# Nanobody substitutions against GspS-beta

The target is the type II secretion system pilot lipoprotein GspS-beta from Thaumasiovibrio.

Target sequence: MMKKTLTAILGVALLAGCASTSESDANLLAADRAEQLSRLMPLDIDKYKFVRAQSRDAVVLIEVLYGGGSKLAPSQMLAQSVINFCKDPSLRDVMGKGVHYAVTIRDIRGRPIAEQLVNEQACQQVAL

Starting nanobody, numbered sequentially along the chain: QVQLQESGGGLVQAGGSLRLSCAASGRIFSYLAMGWFRKAPGKEREFVAAINRSGSIIYYADSVKGRFAFSRDNAKNTVYLQMNSLKPEDTAVYYCVASPVFTKDMDSEDYYPYWGQGTQVTVSS

Folding the sequences together gives this model.
Amino acid sequence: MMKKTLTAILGVALLAGCASTSESDANLLAADRAEQLSRLMPLDIDKYKFVRAQSRDAVVLIEVLYGGGSKLAPSQMLAQSVINFCKDPSLRDVMGKGVHYAVTIRDIRGRPIAEQLVNEQACQQVAL
Amino acid sequence: QVQLQESGGGLVQAGGSLRLSCAASGRIFSYLAMGWFRKAPGKEREFVAAINRSGSIIYYADSVKGRFAFSRDNAKNTVYLQMNSLKPEDTAVYYCVASPVFTKDMDSEDYYPYWGQGTQVTVSS
């Protein structure tokens, strides 16, 4: 319920004022989205701890720590996250405007164990 | 869109070395996993190597491990495959590939939506 309200307010304000999105606009959207996600962190989902969101250019960089113990392996968790990102209207909307999400799952020693880029192309590839 | 262009293929004597390059277009290169597959006449395409977005993790097929070295330069949007101690069985068309996914099972073609046109490597005996 709160997700719909926030999405509608933000989406209406941005779409009503713009004819098209430039690269610098995508960079600003990514920075704003990373800041919004950072305020929710640290966030535990199952055995996965989402610890940081930052932006670089038009990319939202999301860091996740995993120490094991989930029934969902890291690759399965990332595959489900792609579906969830693509179905969420607010997350999908900014991807249509050139924003990408780069997710890295690391073990407790900081080593990458799974990586996923989520963008409009990824959403098109999973639309069945 | 990501477009991939291989270069550096050619003819080399057995025991020799060759370096393949793959230049990528697009602004998301630094966030993609990269790889190499090869296709020899009369054989199915086979996995050669994969590298994660930072270059910190590299997987090799057993047939090339210790002889090939995979690396990437994200500032130049380029990956390199250094091939040493080449054998006639390394003769193939080599394809640069890219994936939005990196995981321990990178040897499946299904992970790679982006493919280059291929570059021929011929190792004479």

All structures and binding outcomes here are computed predictions, and none comes from an assay.

## F102K + Y114I

In the binder's CDR3, F102 lies against target E115, their backbones hydrogen bonded, while Y114 grazes target Q121 and Q125. The double mutant is a far poorer predicted binder than the starting design, which remains the running best. It has no reliable modelled pose, and neither substitution can be blamed individually.

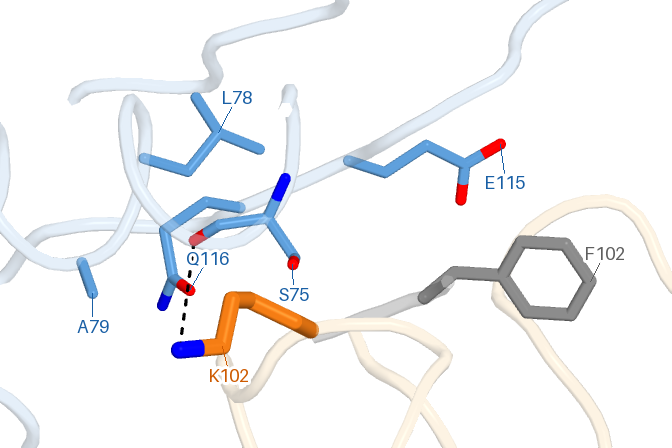
F102K near target S75, L78 and E115, with the old side chain gray, the new one orange and target residues blue. Dashes in these pictures mark polar contacts in a single prediction; the text counts only contacts that most of the models share.

## Y31Q

Binder Y31, in CDR1, covers target V59, L61, A102 and L117, a hydrophobic patch on the strands. Glutamine here is computed to be strongly unfavorable. Q31 reaches only V59 and L117, and binder R53 loses its hydrogen bond to the target Q116 backbone. A flexible amide probably covers this patch less well than a broad ring.

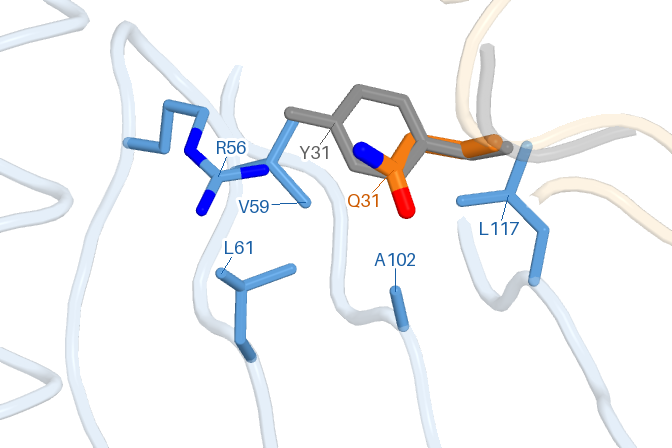
Y31Q with target V59, L61, A102 and L117.

## S56H

Binder S56, in CDR2, only brushes target P112. The histidine mutant is a poorer predicted binder. H56 makes no lasting target contact, but so small a change does little to explain the result.

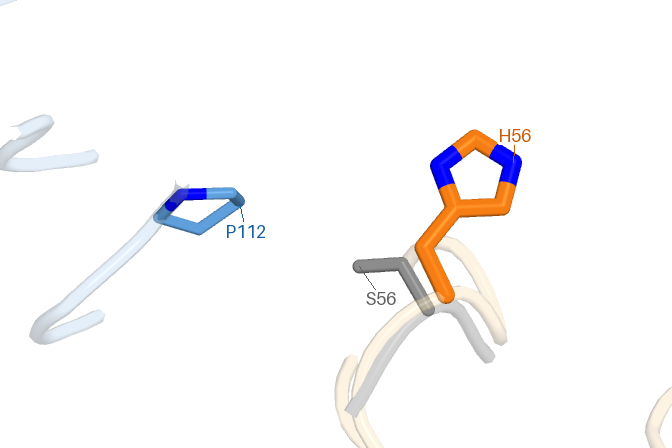
S56H beside target P112.

## Y31E + I57L

Binder Y31 sits on the hydrophobic patch, and I57, in CDR2, rests against target P112. Replacing both gives a much poorer predicted binder, with no dependable pose. Burying a carboxylate among nonpolar side chains would be costly, although I57L may also contribute.

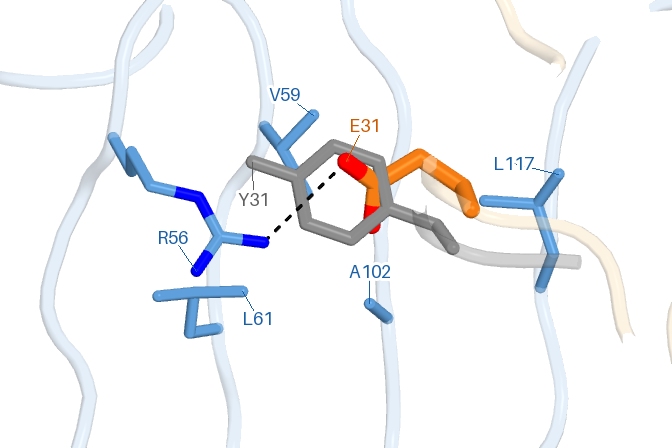
Y31E with target V59, L61, A102 and L117.

## N52K

Binder N52, in CDR2, nestles against target E115 and hydrogen bonds to it. Lysine is computed to be highly unfavorable, and no convincing pose emerges. Opposite charges might seem a natural match, but binder R53 already forms a salt bridge with E115. Plausibly, the long lysine cannot fit where the short amide does.

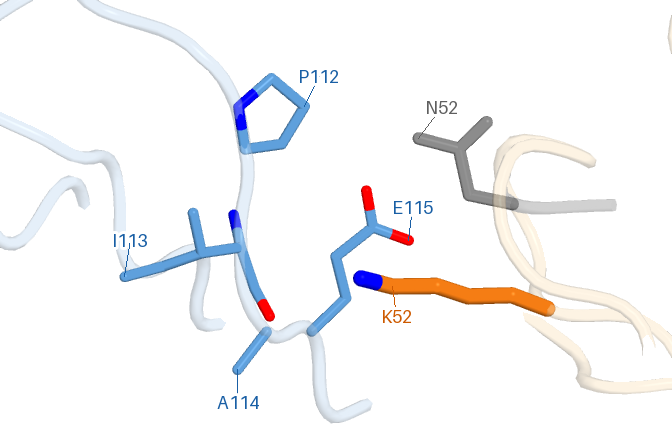
N52K near target P112, A114 and E115.

## P113N

Binder P113, in CDR3, leans on Q125 in a target helix. The asparagine mutant is a better predicted binder and becomes the running best. N113 hydrogen bonds to Q125, while binder Y31 loses contact with target A102. The gain likely comes from offering glutamine a polar partner, which proline's side chain cannot be.

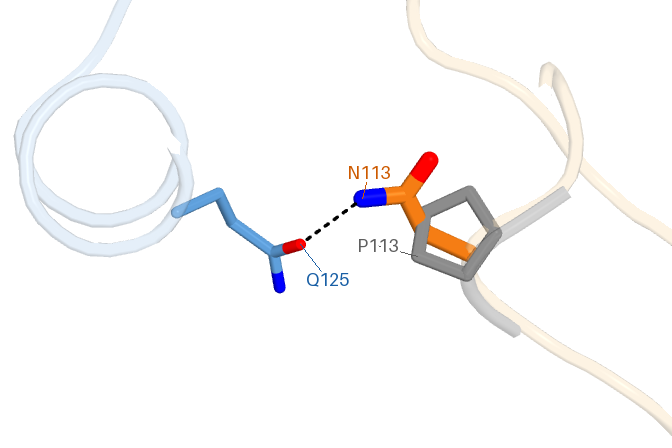
P113N beside target Q125.

## Y31L

Binder Y31 now contacts target V59, L61 and L117. Leucine is computed to be unfavorable. L31 trades L61 for target H100, and binder I28 loses contact with target L117. Hydrophobicity alone seems insufficient, so tyrosine's reach and shape probably matter.

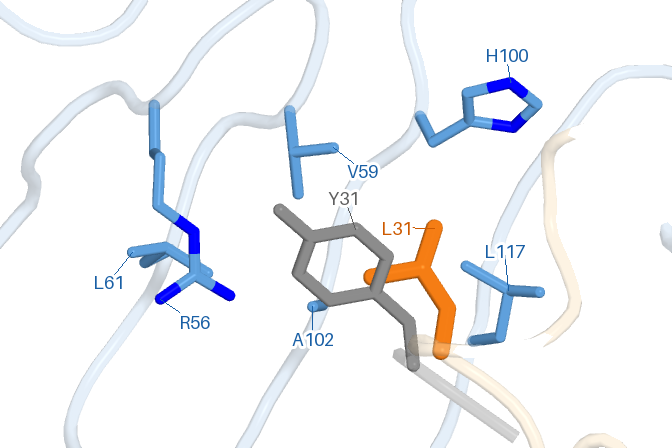
Y31L with target V59, L61, H100 and L117.

## I28L + S108N

Binder I28, in CDR1, lies against target H100 and L117, whereas S108, in CDR3, has no persistent target contact. Together the substitutions are computed to be favorable, and both join the running best. L28 touches the same residues as isoleucine, and N108 stays off the target. The contacts do not explain the gain or show which substitution provides it.

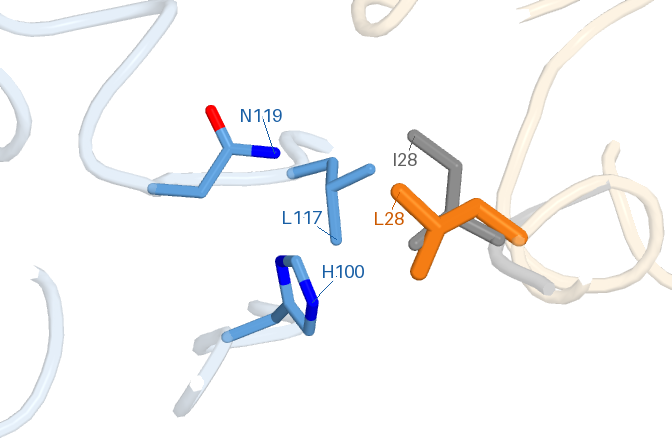
I28L with target H100, L117 and N119.

## Y31F + F102W

Binder Y31 covers target V59, L61 and L117, and F102 adjoins target E115. This mutant is a far poorer predicted binder. F31 keeps tyrosine's contacts and adds target R56, and W102 keeps the contact and backbone bond with E115. However, binder R53 loses its bond to the target Q116 backbone. The missing hydroxyl, the bulkier indole or both could be responsible.

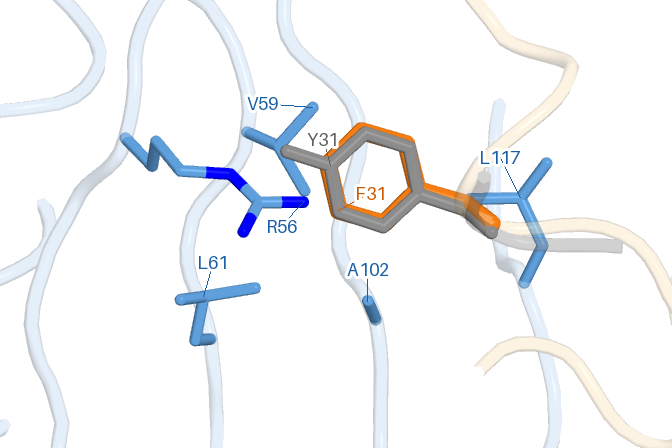
Y31F with target R56, V59, L61 and L117.

## Y114K

In the running best, binder Y114 hydrogen bonds to target Q121. Lysine leaves predicted binding essentially unchanged and is not carried forward. K114 only skims Q121, suggesting that the hydrogen bond contributes little.

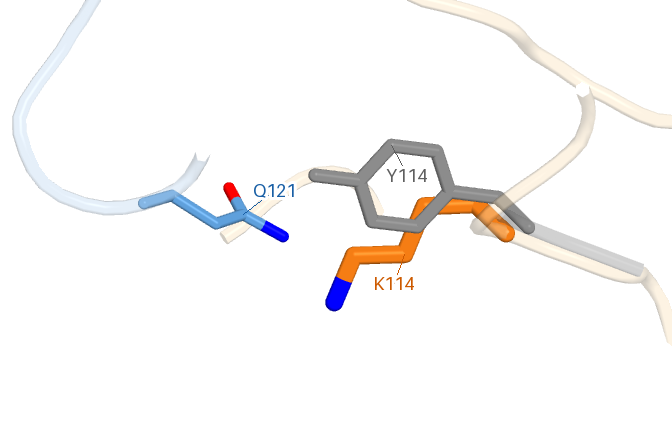
Y114K beside target Q121.

## L28I + N113A

Binder L28 contacts target H100 and L117, and N113 hydrogen bonds to target Q125. The pair of substitutions is computed to be unfavorable. I28 keeps the same partners, but A113 makes only a glancing contact with Q125, and binder R53 loses its bond to the target Q116 backbone. This fits a useful role for the N113 amide, without separating it from the reversal at position 28.

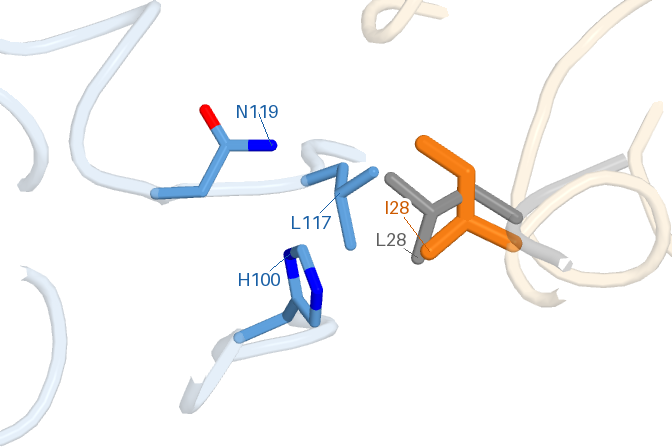
L28I with target H100, L117 and N119.

## F102S

Binder F102 lies along target E115, bonded backbone to backbone. Serine makes a much poorer predicted binder. S102 retains both the contact and the bond, and binder Y31 even regains target A102, so the contacts do not account for the loss. Perhaps phenylalanine's particular size and shape support the CDR3 conformation.

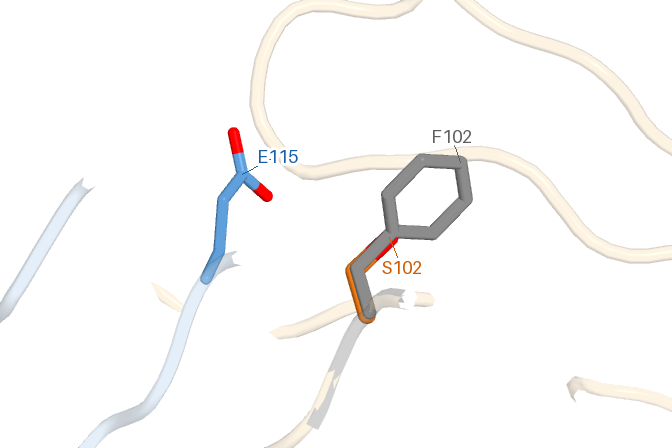
F102S beside target E115.

## Y111V

Binder Y111, in CDR3, has only a faint contact with target S75. Valine is computed to be about neutral, and the running best keeps tyrosine. V111 makes no sustained target contact, while binder Y31 picks up target A102. The ring at 111 appears to add little.

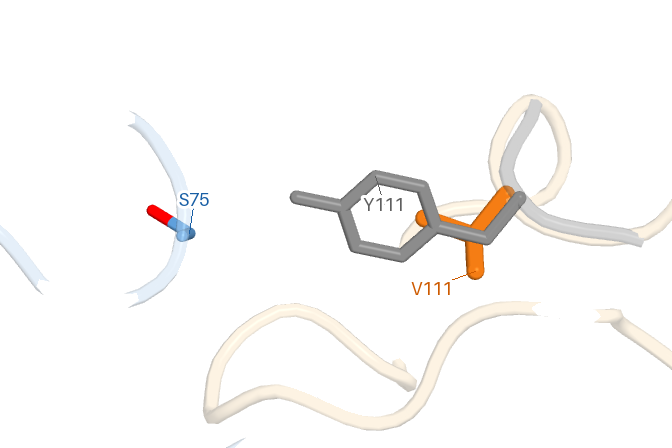
Y111V near target S75.

## P100Y

Binder P100, in CDR3, makes a backbone-to-backbone hydrogen bond with target L117. Tyrosine gives a better predicted binder, which becomes the running best. Y100 preserves the bond and settles against target L117 and A122. Binder V101 gains contact with target Q116, while binder Y114 loses its bond to target Q121. The larger ring probably helps by covering nonpolar surface between strand and helix.

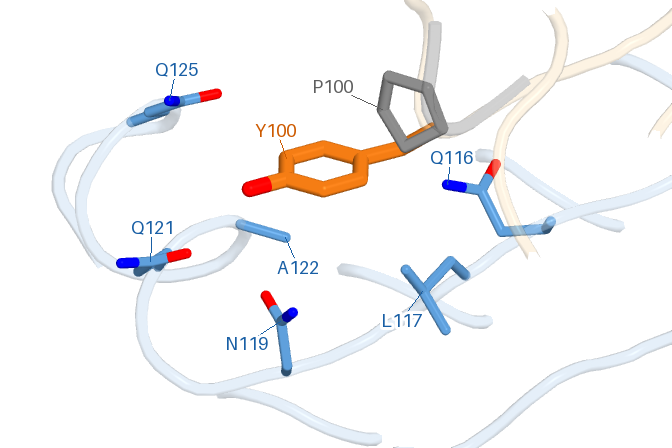
P100Y with target Q116, L117, Q121 and A122.

## L32A + F102L

Binder L32, in CDR1, lightly touches target L117, and F102 still pairs with target E115. Changing both is computed to be very unfavorable, leaving no trustworthy pose. The result agrees with position 102 being sensitive, though shrinking L32 could also disturb the loops.

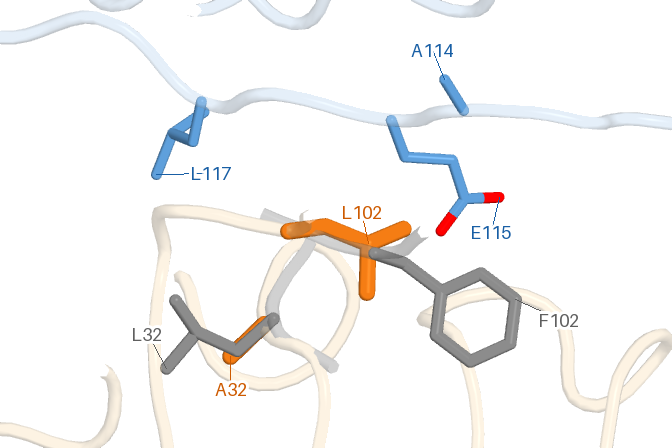
L32A and F102L with target A114, E115 and L117.

## L28V + Y31S

Binder L28 now rests on target H100, and Y31 spans target V59, L61 and L117. This mutant is a poorer predicted binder and is not kept. V28 touches H100 and L117, while S31 retains only L117. Binder V101 loses target Q116, and binder R53 gains a bond to the target V103 backbone. Uncovering V59 and L61 is a likely cost, but the effect of L28V is not isolated.

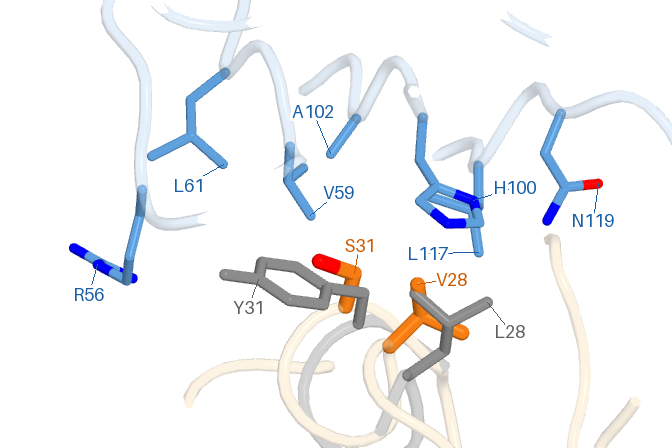
L28V and Y31S with target V59, L61, H100 and L117.

## The final design

The best design overall carries I28L + P100Y + S108N + P113N. It is a far better predicted binder than the starting nanobody, and its interface is modelled with confidence.

Final sequence: QVQLQESGGGLVQAGGSLRLSCAASGRLFSYLAMGWFRKAPGKEREFVAAINRSGSIIYYADSVKGRFAFSRDNAKNTVYLQMNSLKPEDTAVYYCVASYVFTKDMDNEDYYNYWGQGTQVTVSS

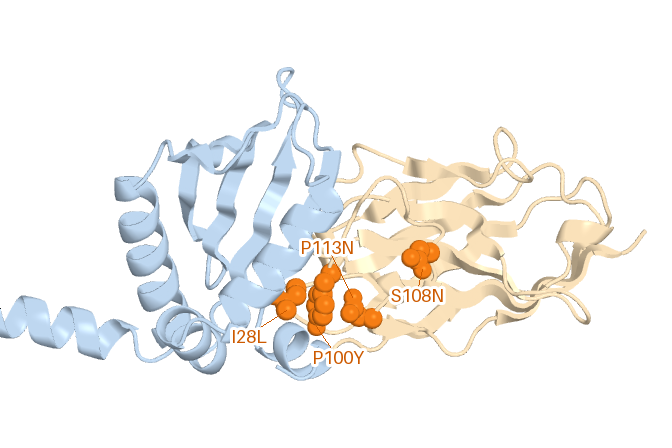
The whole final complex, with the target pale blue, the binder pale orange and side chains that differ from the start as orange spheres.

## What this target wants from a binder

The predictions favor a binder that pairs with the target strand running from E115 to L117. Binder Y100 and F102 supply the backbone hydrogen bonds, with V101 against target Q116. Tyrosine at 100 also reaches target A122. Phenylalanine is preferred at 102: serine is strongly disfavored, as is every double mutant that changes it.

Around target E115, the predictions favor the short amide of binder N52 over lysine. Binder R53 provides the salt bridge and also bonds to target T104 and the Q116 backbone, although no mutant tests it directly.

The hydrophobic patch of target V59, L61 and L117 is best served by tyrosine at binder 31. Glutamine and leucine are disfavored there, as are the double mutants containing glutamate, phenylalanine or serine.

At the edges, the predictions favor asparagine at binder 113 to hydrogen bond with target Q125, and serine over histidine at 56. Binder L28, against target H100, is favored together with N108, though their separate effects are unknown. Binder 111 and 114 tolerate the single substitutions tried, with no predicted gain.